Nanobody substitutions against a pyridoxamine 5'-phosphate oxidase-like protein

Target sequence: MSTKENYNNILNQATHIALATETLDGHTPSVRVVNFLYFEDTPNTIYIATARDTTKVREIETNNHVSFTTLPVDGADAVRVTGATATQVNEKKPELFVAMDKKYDSFSFFDEAARANMNAYALTFPAAEVFAKGLNTITFD

Starting nanobody (VHH) sequence: QLQLVESGGGLVQAGGSMRLSCAASRNTANYVMGWHRQAPGKQRELVAKIDGGIPSYADSVKGRFTISRDNTKNTVYLQMNSLKVEDTAVYYCAALEEPLGYAYWGQGTQVTVSS

The target is a pyridoxamine 5'-phosphate oxidase-like domain-containing protein from Lactobacillaceae. Its site combines strand residues (His16, Val33, Asn35, Ala49, Met118), helical residues (Met100, Phe107, Ser108, Phe109) and loop residues (Tyr104, Asp105, Ser106, Phe110). The starting binder surrounds target Phe109 with Val32, His36, Leu46, Ala94 and Leu96, while its CDR3 also reaches target His16, Val33 and Ser106.

Every structure and every effect on binding here comes from computation, and none from experiment. Numbering runs sequentially along each chain and follows no antibody scheme. Each step modifies the baseline, meaning the best design so far.

Step 1. The binder gets tyrosine in place of Ala94 and glutamine in place of Tyr102, CDR3 residues that touch target Phe109 and His16 respectively. The result is likely a poorer binder than the baseline. No reliable pose emerges, so crowding near Phe109 and loss of a ring against His16 are both guesses, and neither substitution can be blamed alone.

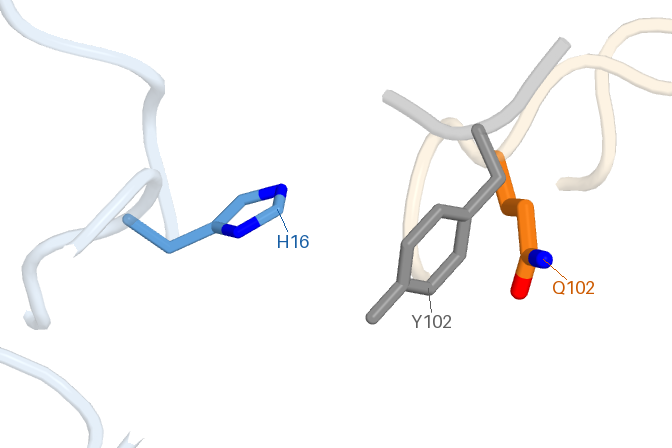
Glutamine in place of Tyr102, laid onto the earlier pose beside target His16, with the old side chain gray, the new one orange and the target residue blue. Only one of the repeated predictions is pictured each time, with dashes for its possible hydrogen bonds; the text counts only contacts that most of the models share.

Step 2. Tyrosine goes in place of Val32, a CDR1 residue resting against target Phe109. Relative to the baseline, this is likely detrimental to binding. The variant cannot be placed with confidence, but a phenol ring may be too large for the space that valine fills.

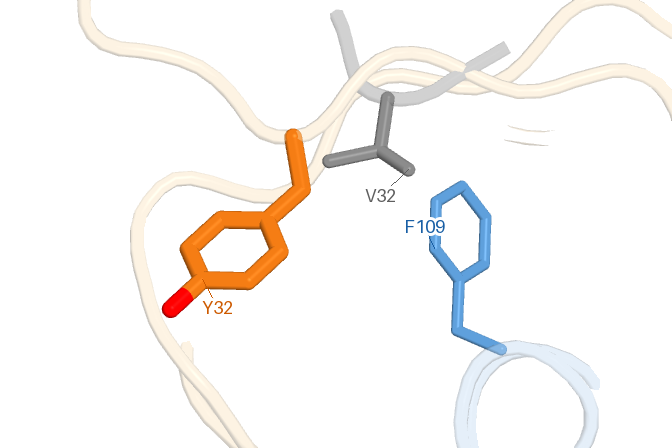
Tyrosine in place of Val32, with target Phe109.

Step 3. This variant is built from the baseline with isoleucine in place of Ala94, whose methyl group meets target Phe109. It is predicted to be the weaker binder. Its contacts are uncertain. Isoleucine keeps the position nonpolar, which points to size or branching as the trouble.

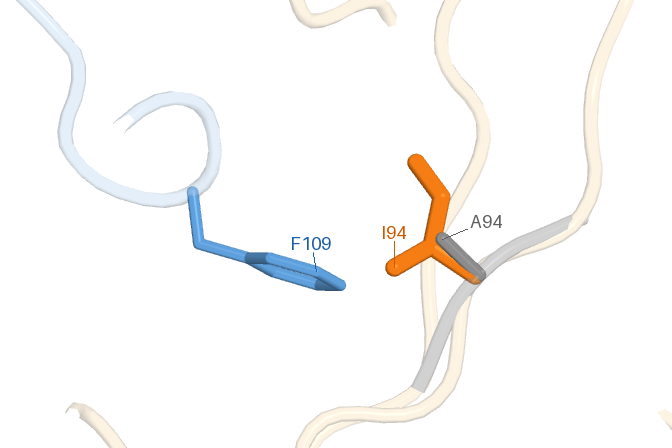
Isoleucine in place of Ala94, laid onto the earlier pose beside target Phe109.

Step 4. Phenylalanine in place of Ala94 changes the same contact with target Phe109, and the computed call is unfavorable. There is no dependable pose to inspect. Two aromatic rings can pack well together, but only if there is room for both, and here there probably is not.

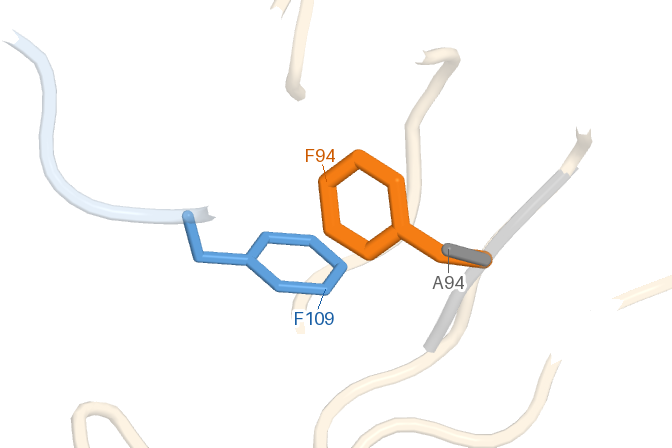
Phenylalanine in place of Ala94, overlaid on the earlier pose with target Phe109.

Step 5. The binder gets tryptophan in place of Gly101, a CDR3 residue whose backbone hydrogen-bonds to target Ser106. This is likely a better binder than the baseline, and it becomes the new one. The backbone bond survives, and the indole lies against target Asn35, Met100, Tyr104, Phe107 and Phe110. Binder Leu100 adds packing against target His16 and a backbone hydrogen bond to target Asn35. Binder Trp105 gains a hydrogen bond to target Asp105, while binder Tyr102 loses its contact with target His16. The gain plausibly comes from filling a largely hydrophobic pocket that glycine leaves empty.

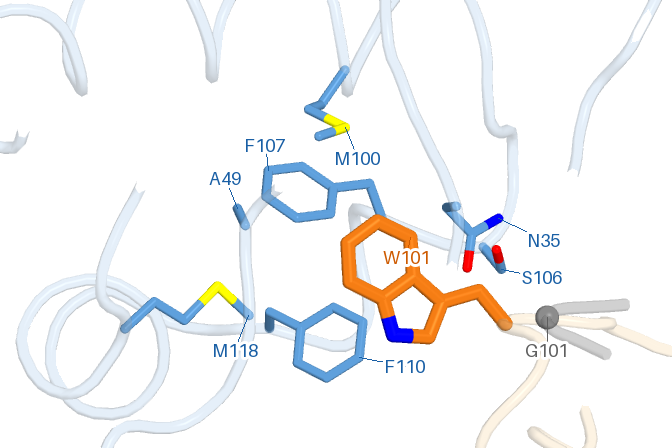
Tryptophan in place of Gly101, with target Asn35, Ala49, Met100, Ser106, Phe107, Phe110 and Met118.

Step 6. Histidine goes in place of Tyr102, which now only grazes target Ser106, and phenylalanine in place of Ala103, which sits against that serine. Relative to the baseline, the pair is likely detrimental to binding. The modelled arrangement is unreliable. A ring at binder position 103 could crowd the target loop, though the two effects cannot be separated.

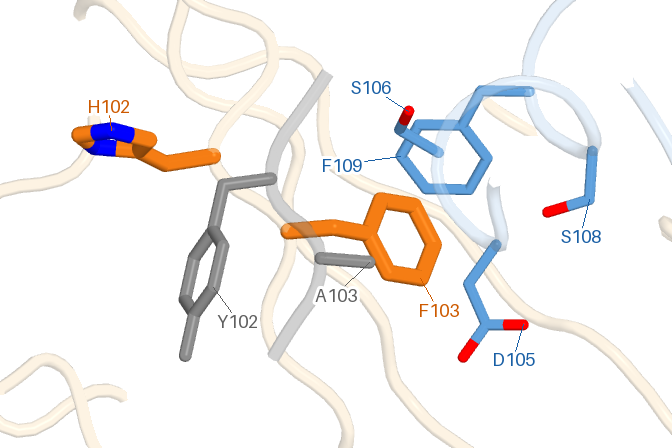
Phenylalanine in place of Ala103 and histidine in place of Tyr102, with target Asp105, Ser106, Ser108 and Phe109.

Step 7. Built from the Trp101 baseline, this variant has only tyrosine in place of Ala94, the small neighbor of target Phe109. It is predicted to be much the weaker binder, and it has no trustworthy pose. Isoleucine, phenylalanine and tyrosine each lose to alanine as single substitutions, suggesting a tight limit on size.

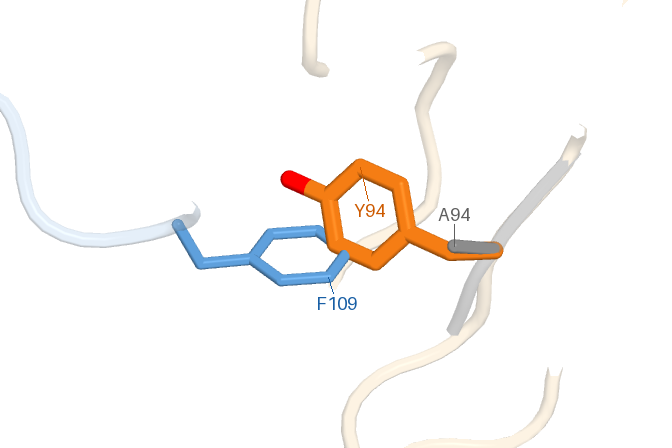
Tyrosine in place of Ala94, laid onto the earlier pose beside target Phe109.

Step 8. Threonine in place of Ile54 alters a CDR2 residue with no consistent target contact. The computed call is neutral, so the baseline keeps isoleucine. Threonine finds no lasting partner either. Elsewhere, binder Tyr102 regains target His16 and binder Trp101 loses target Tyr104. Position 54 probably lies too far from the interface for its polarity to matter much.

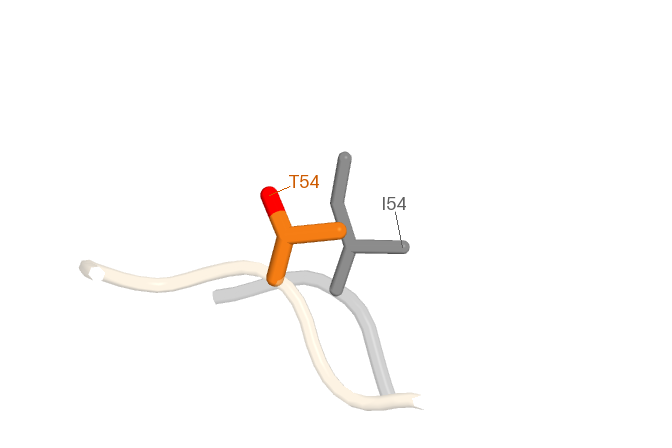
Threonine in place of Ile54, with no target residue near enough to draw.

Step 9. The binder gets tryptophan in place of Val32 and isoleucine in place of Leu96, both of which contact target Phe109. This is likely a far poorer binder than the baseline, and its new contacts cannot be assigned. Excess bulk at position 32 would agree with step 2, but moving the branch point at position 96 may also contribute.

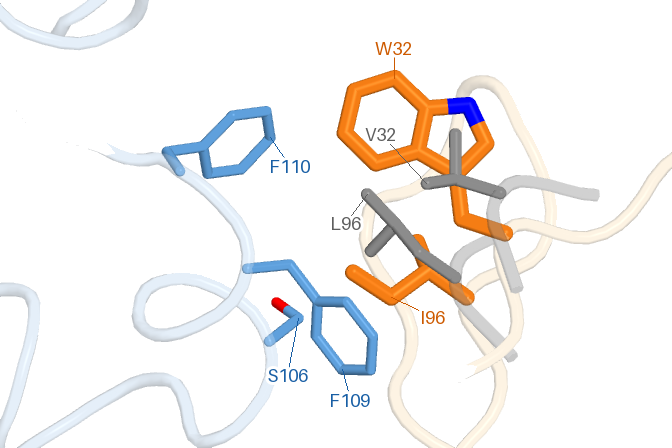
Isoleucine in place of Leu96 and tryptophan in place of Val32, with target Ser106, Phe109 and Phe110.

Step 10. Arginine goes in place of Pro99, a CDR3 residue that only brushes target Asn35. Relative to the baseline, this is likely beneficial for binding, and it is carried forward. The arginine makes just a glancing contact with target Val33, so direct contacts do not explain the gain. One possibility is that removing proline's backbone constraint lets the loop settle better.

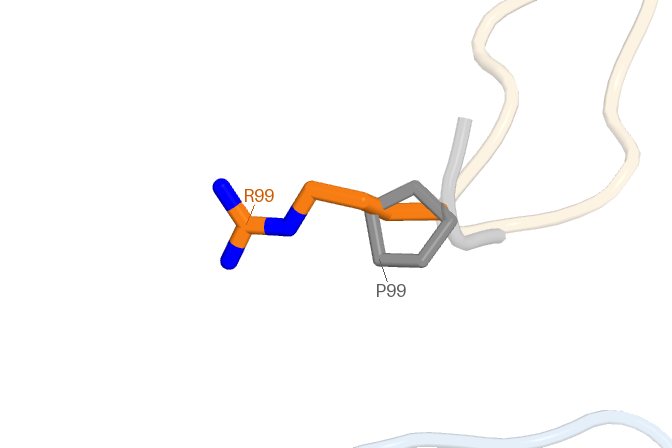
Arginine in place of Pro99, with no target residue close enough to show.

Step 11. This variant is built from the baseline with aspartate in place of Leu96, which leans on target Phe109. It is expected to be the weaker binder by a wide margin. No convincing pose is found. The likely cost is trading hydrophobic packing for a carboxylate that must shed water to sit beside a phenyl ring.

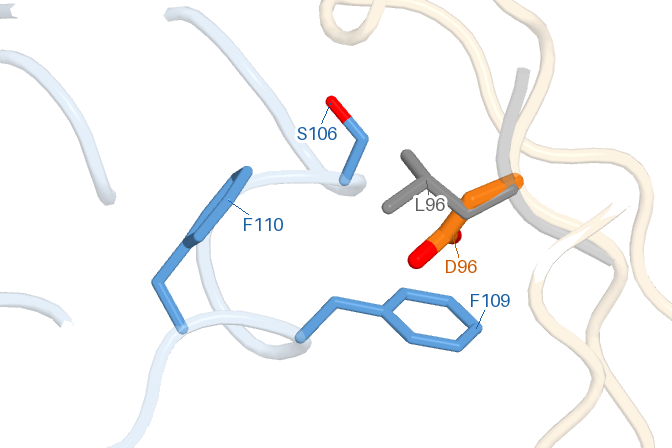
Aspartate in place of Leu96, overlaid on the earlier pose with target Ser106, Phe109 and Phe110.

Step 12. Lysine in place of Ala103 lengthens a side chain that rests on target Ser106. The computed call is strongly unfavorable, and the geometry is uncertain. Target Asp105 offers an opposite charge nearby, but any attraction is presumably outweighed by the difficulty of fitting lysine into alanine's space.

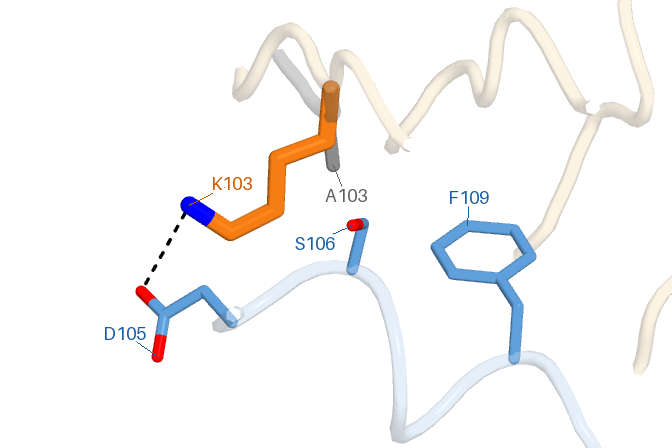
Lysine in place of Ala103, with target Asp105, Ser106 and Phe109.

Step 13. The binder gets methionine in place of Leu96 and tyrosine in place of Trp101. In the baseline, the leucine touches target Phe109, and the tryptophan touches target Asn35, Ala49, Met100, Tyr104, Phe107 and Phe110. The result is likely a poorer binder. Met96 reaches target Ser106, Phe109 and Phe110, whereas Tyr101 keeps the backbone bond to target Ser106 but packs only against Asn35. Lost pocket contacts are the plausible cause, although neither substitution is tested alone.

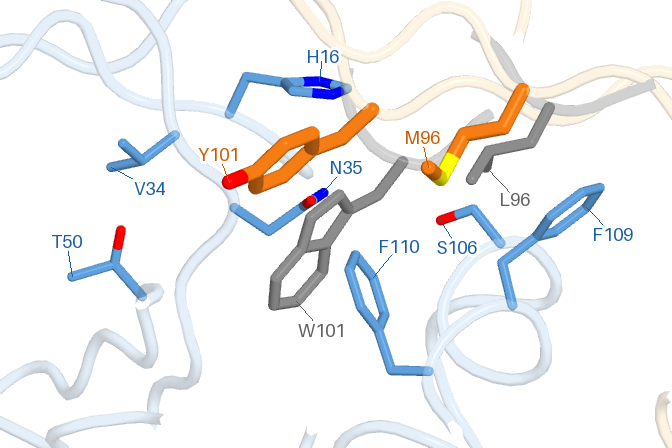
Tyrosine in place of Trp101 and methionine in place of Leu96, with target residues including His16, Asn35, Ser106, Phe109 and Phe110.

Step 14. Glutamine goes in place of Arg99, which skims target Val33. Relative to the baseline, this is likely neutral for binding, and arginine stays. Glutamine makes the same marginal contact. This suggests that step 10 owes more to removing proline than to adding a positive charge.

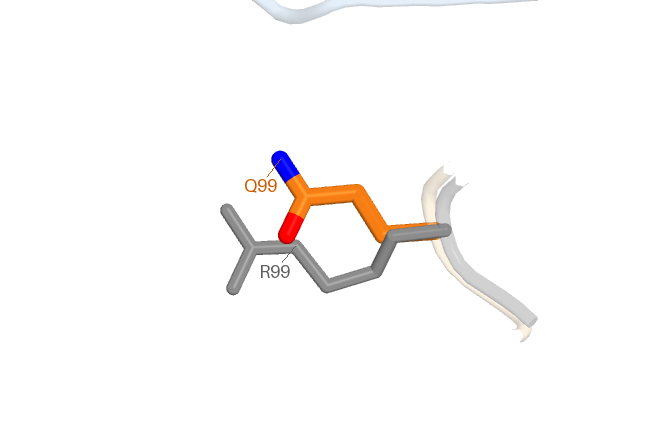
Glutamine in place of Arg99, with no target residue within drawing range.

Step 15. This variant is built from the baseline with valine in place of Met33, a binder CDR1 residue at the fringe of target Phe109. It is predicted to bind neither more strongly nor more weakly, so methionine stays. Valine's contact is equally faint, which probably explains why the change in shape is tolerated.

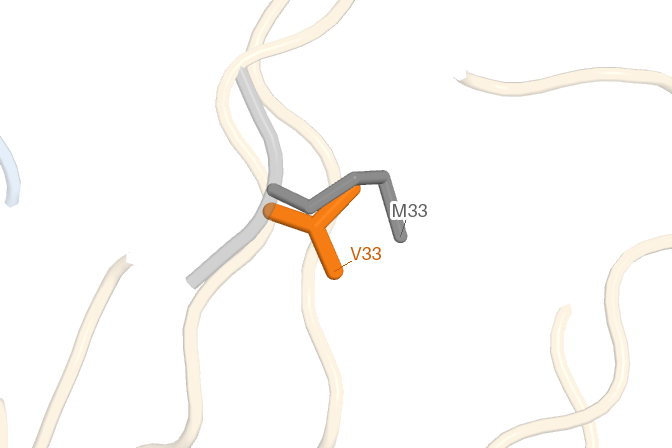
Valine in place of binder Met33, with no target residue near enough to draw.

Step 16. Arginine in place of Lys49 comes together with isoleucine in place of Tyr102. The CDR2 lysine hydrogen-bonds to the backbone of target Phe109, and the tyrosine hardly reaches target Ser106. The computed call is favorable, and both substitutions join the baseline. Arg49 keeps the hydrogen bond, and Ile102 packs against target His16. Better bonding geometry, the added packing or both could be responsible.

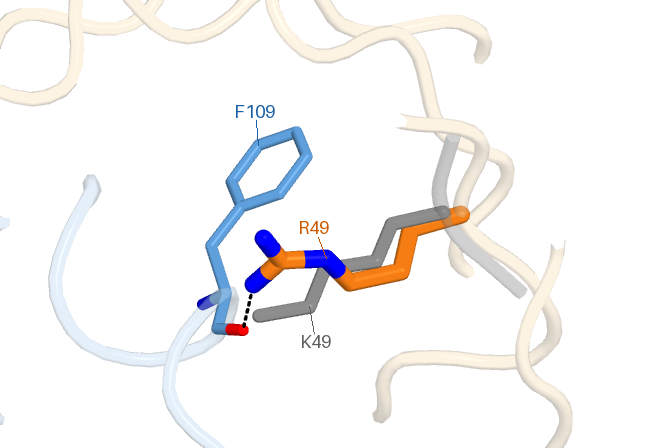
Arginine in place of Lys49, with target Phe109.

Step 17. The binder gets asparagine in place of Ala103, the residue lying against target Ser106. This is likely a far poorer binder than the baseline. Asn103 still meets Ser106 and even adds a hydrogen bond to target Asp105, so the contacts do not account for the loss. As with lysine, fitting and desolvating a larger polar group may cost more than it returns.

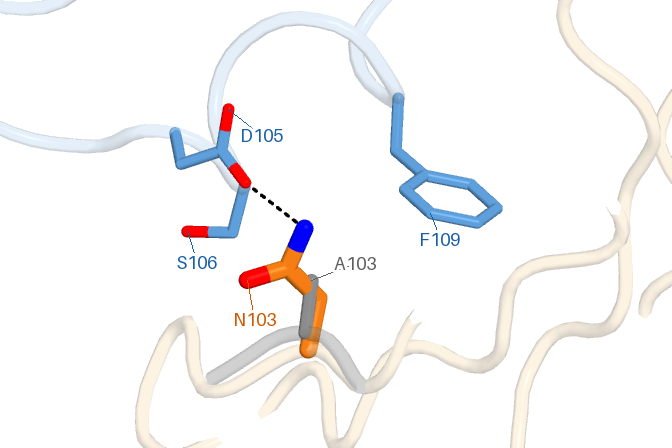
Asparagine in place of Ala103, with target Asp105, Ser106 and Phe109.

Step 18. Leucine goes in place of Arg49, which donates a hydrogen bond to the backbone of target Phe109. Relative to the baseline, this is likely very detrimental to binding. Leu49 touches Phe109 but cannot make that bond. Binder Trp101 and Trp105 pick up target Met118 and Phe109 respectively. However, binder Leu46 loses target Phe109, binder Glu98 loses target Phe110, and binder Leu100 loses its backbone bond to target Asn35. A long hydrogen-bond donor at position 49 may help align the wider interface.

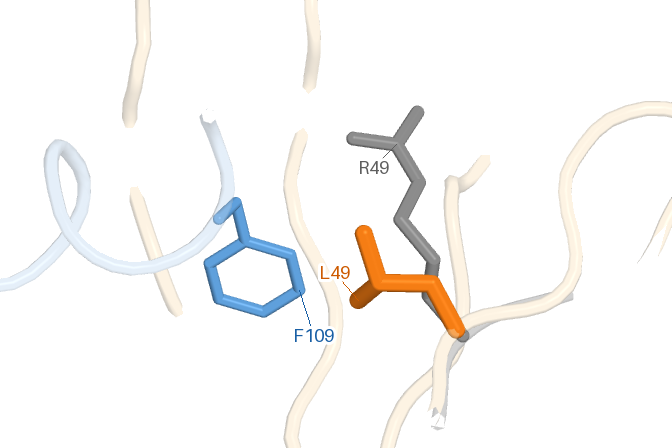
Leucine in place of Arg49, with target Phe109.

The best design overall is the one from step 16, which differs from the start by Arg49, Arg99, Trp101 and Ile102. It is predicted to bind far better than the starting nanobody, and its interface is modelled with confidence.

Final sequence: QLQLVESGGGLVQAGGSMRLSCAASRNTANYVMGWHRQAPGKQRELVARIDGGIPSYADSVKGRFTISRDNTKNTVYLQMNSLKVEDTAVYYCAALEERLWIAYWGQGTQVTVSS

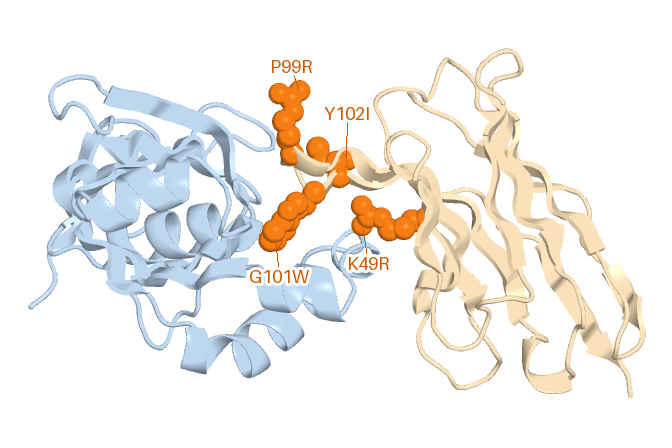
The whole final complex, with the target pale blue, the binder pale orange and the side chains that differ from the start as orange spheres.

For this target, the predictions favor a snug, mostly nonpolar enclosure for target Phe109, made of binder Val32, His36, Leu46, Ala94 and Leu96, with His36 also hydrogen-bonding to target Ser108. At binder position 49 they favor a long donor, arginine or lysine, that reaches the Phe109 backbone.

In CDR3, they favor tryptophan at position 101, facing target Asn35, Met100, Tyr104, Phe107 and Phe110, and a small alanine at 103 against target Ser106. In the best model, binder Leu100 and Ile102 cover target His16, and the Leu100 backbone bonds to target His16 and Asn35. Binder Glu98 meets target Phe110, and binder Trp105 engages target Asp105. Arginine and glutamine serve about equally at binder position 99, and positions 33 and 54 tolerate the substitutions tried.

In the binder, the predictions argue against extra bulk at 32, 94 or 103, aspartate at 96, leucine at 49, proline at 99 and glycine at 101. A larger side chain appears to help where the target leaves room for it, and an extra hydrogen bond does not by itself improve predicted binding.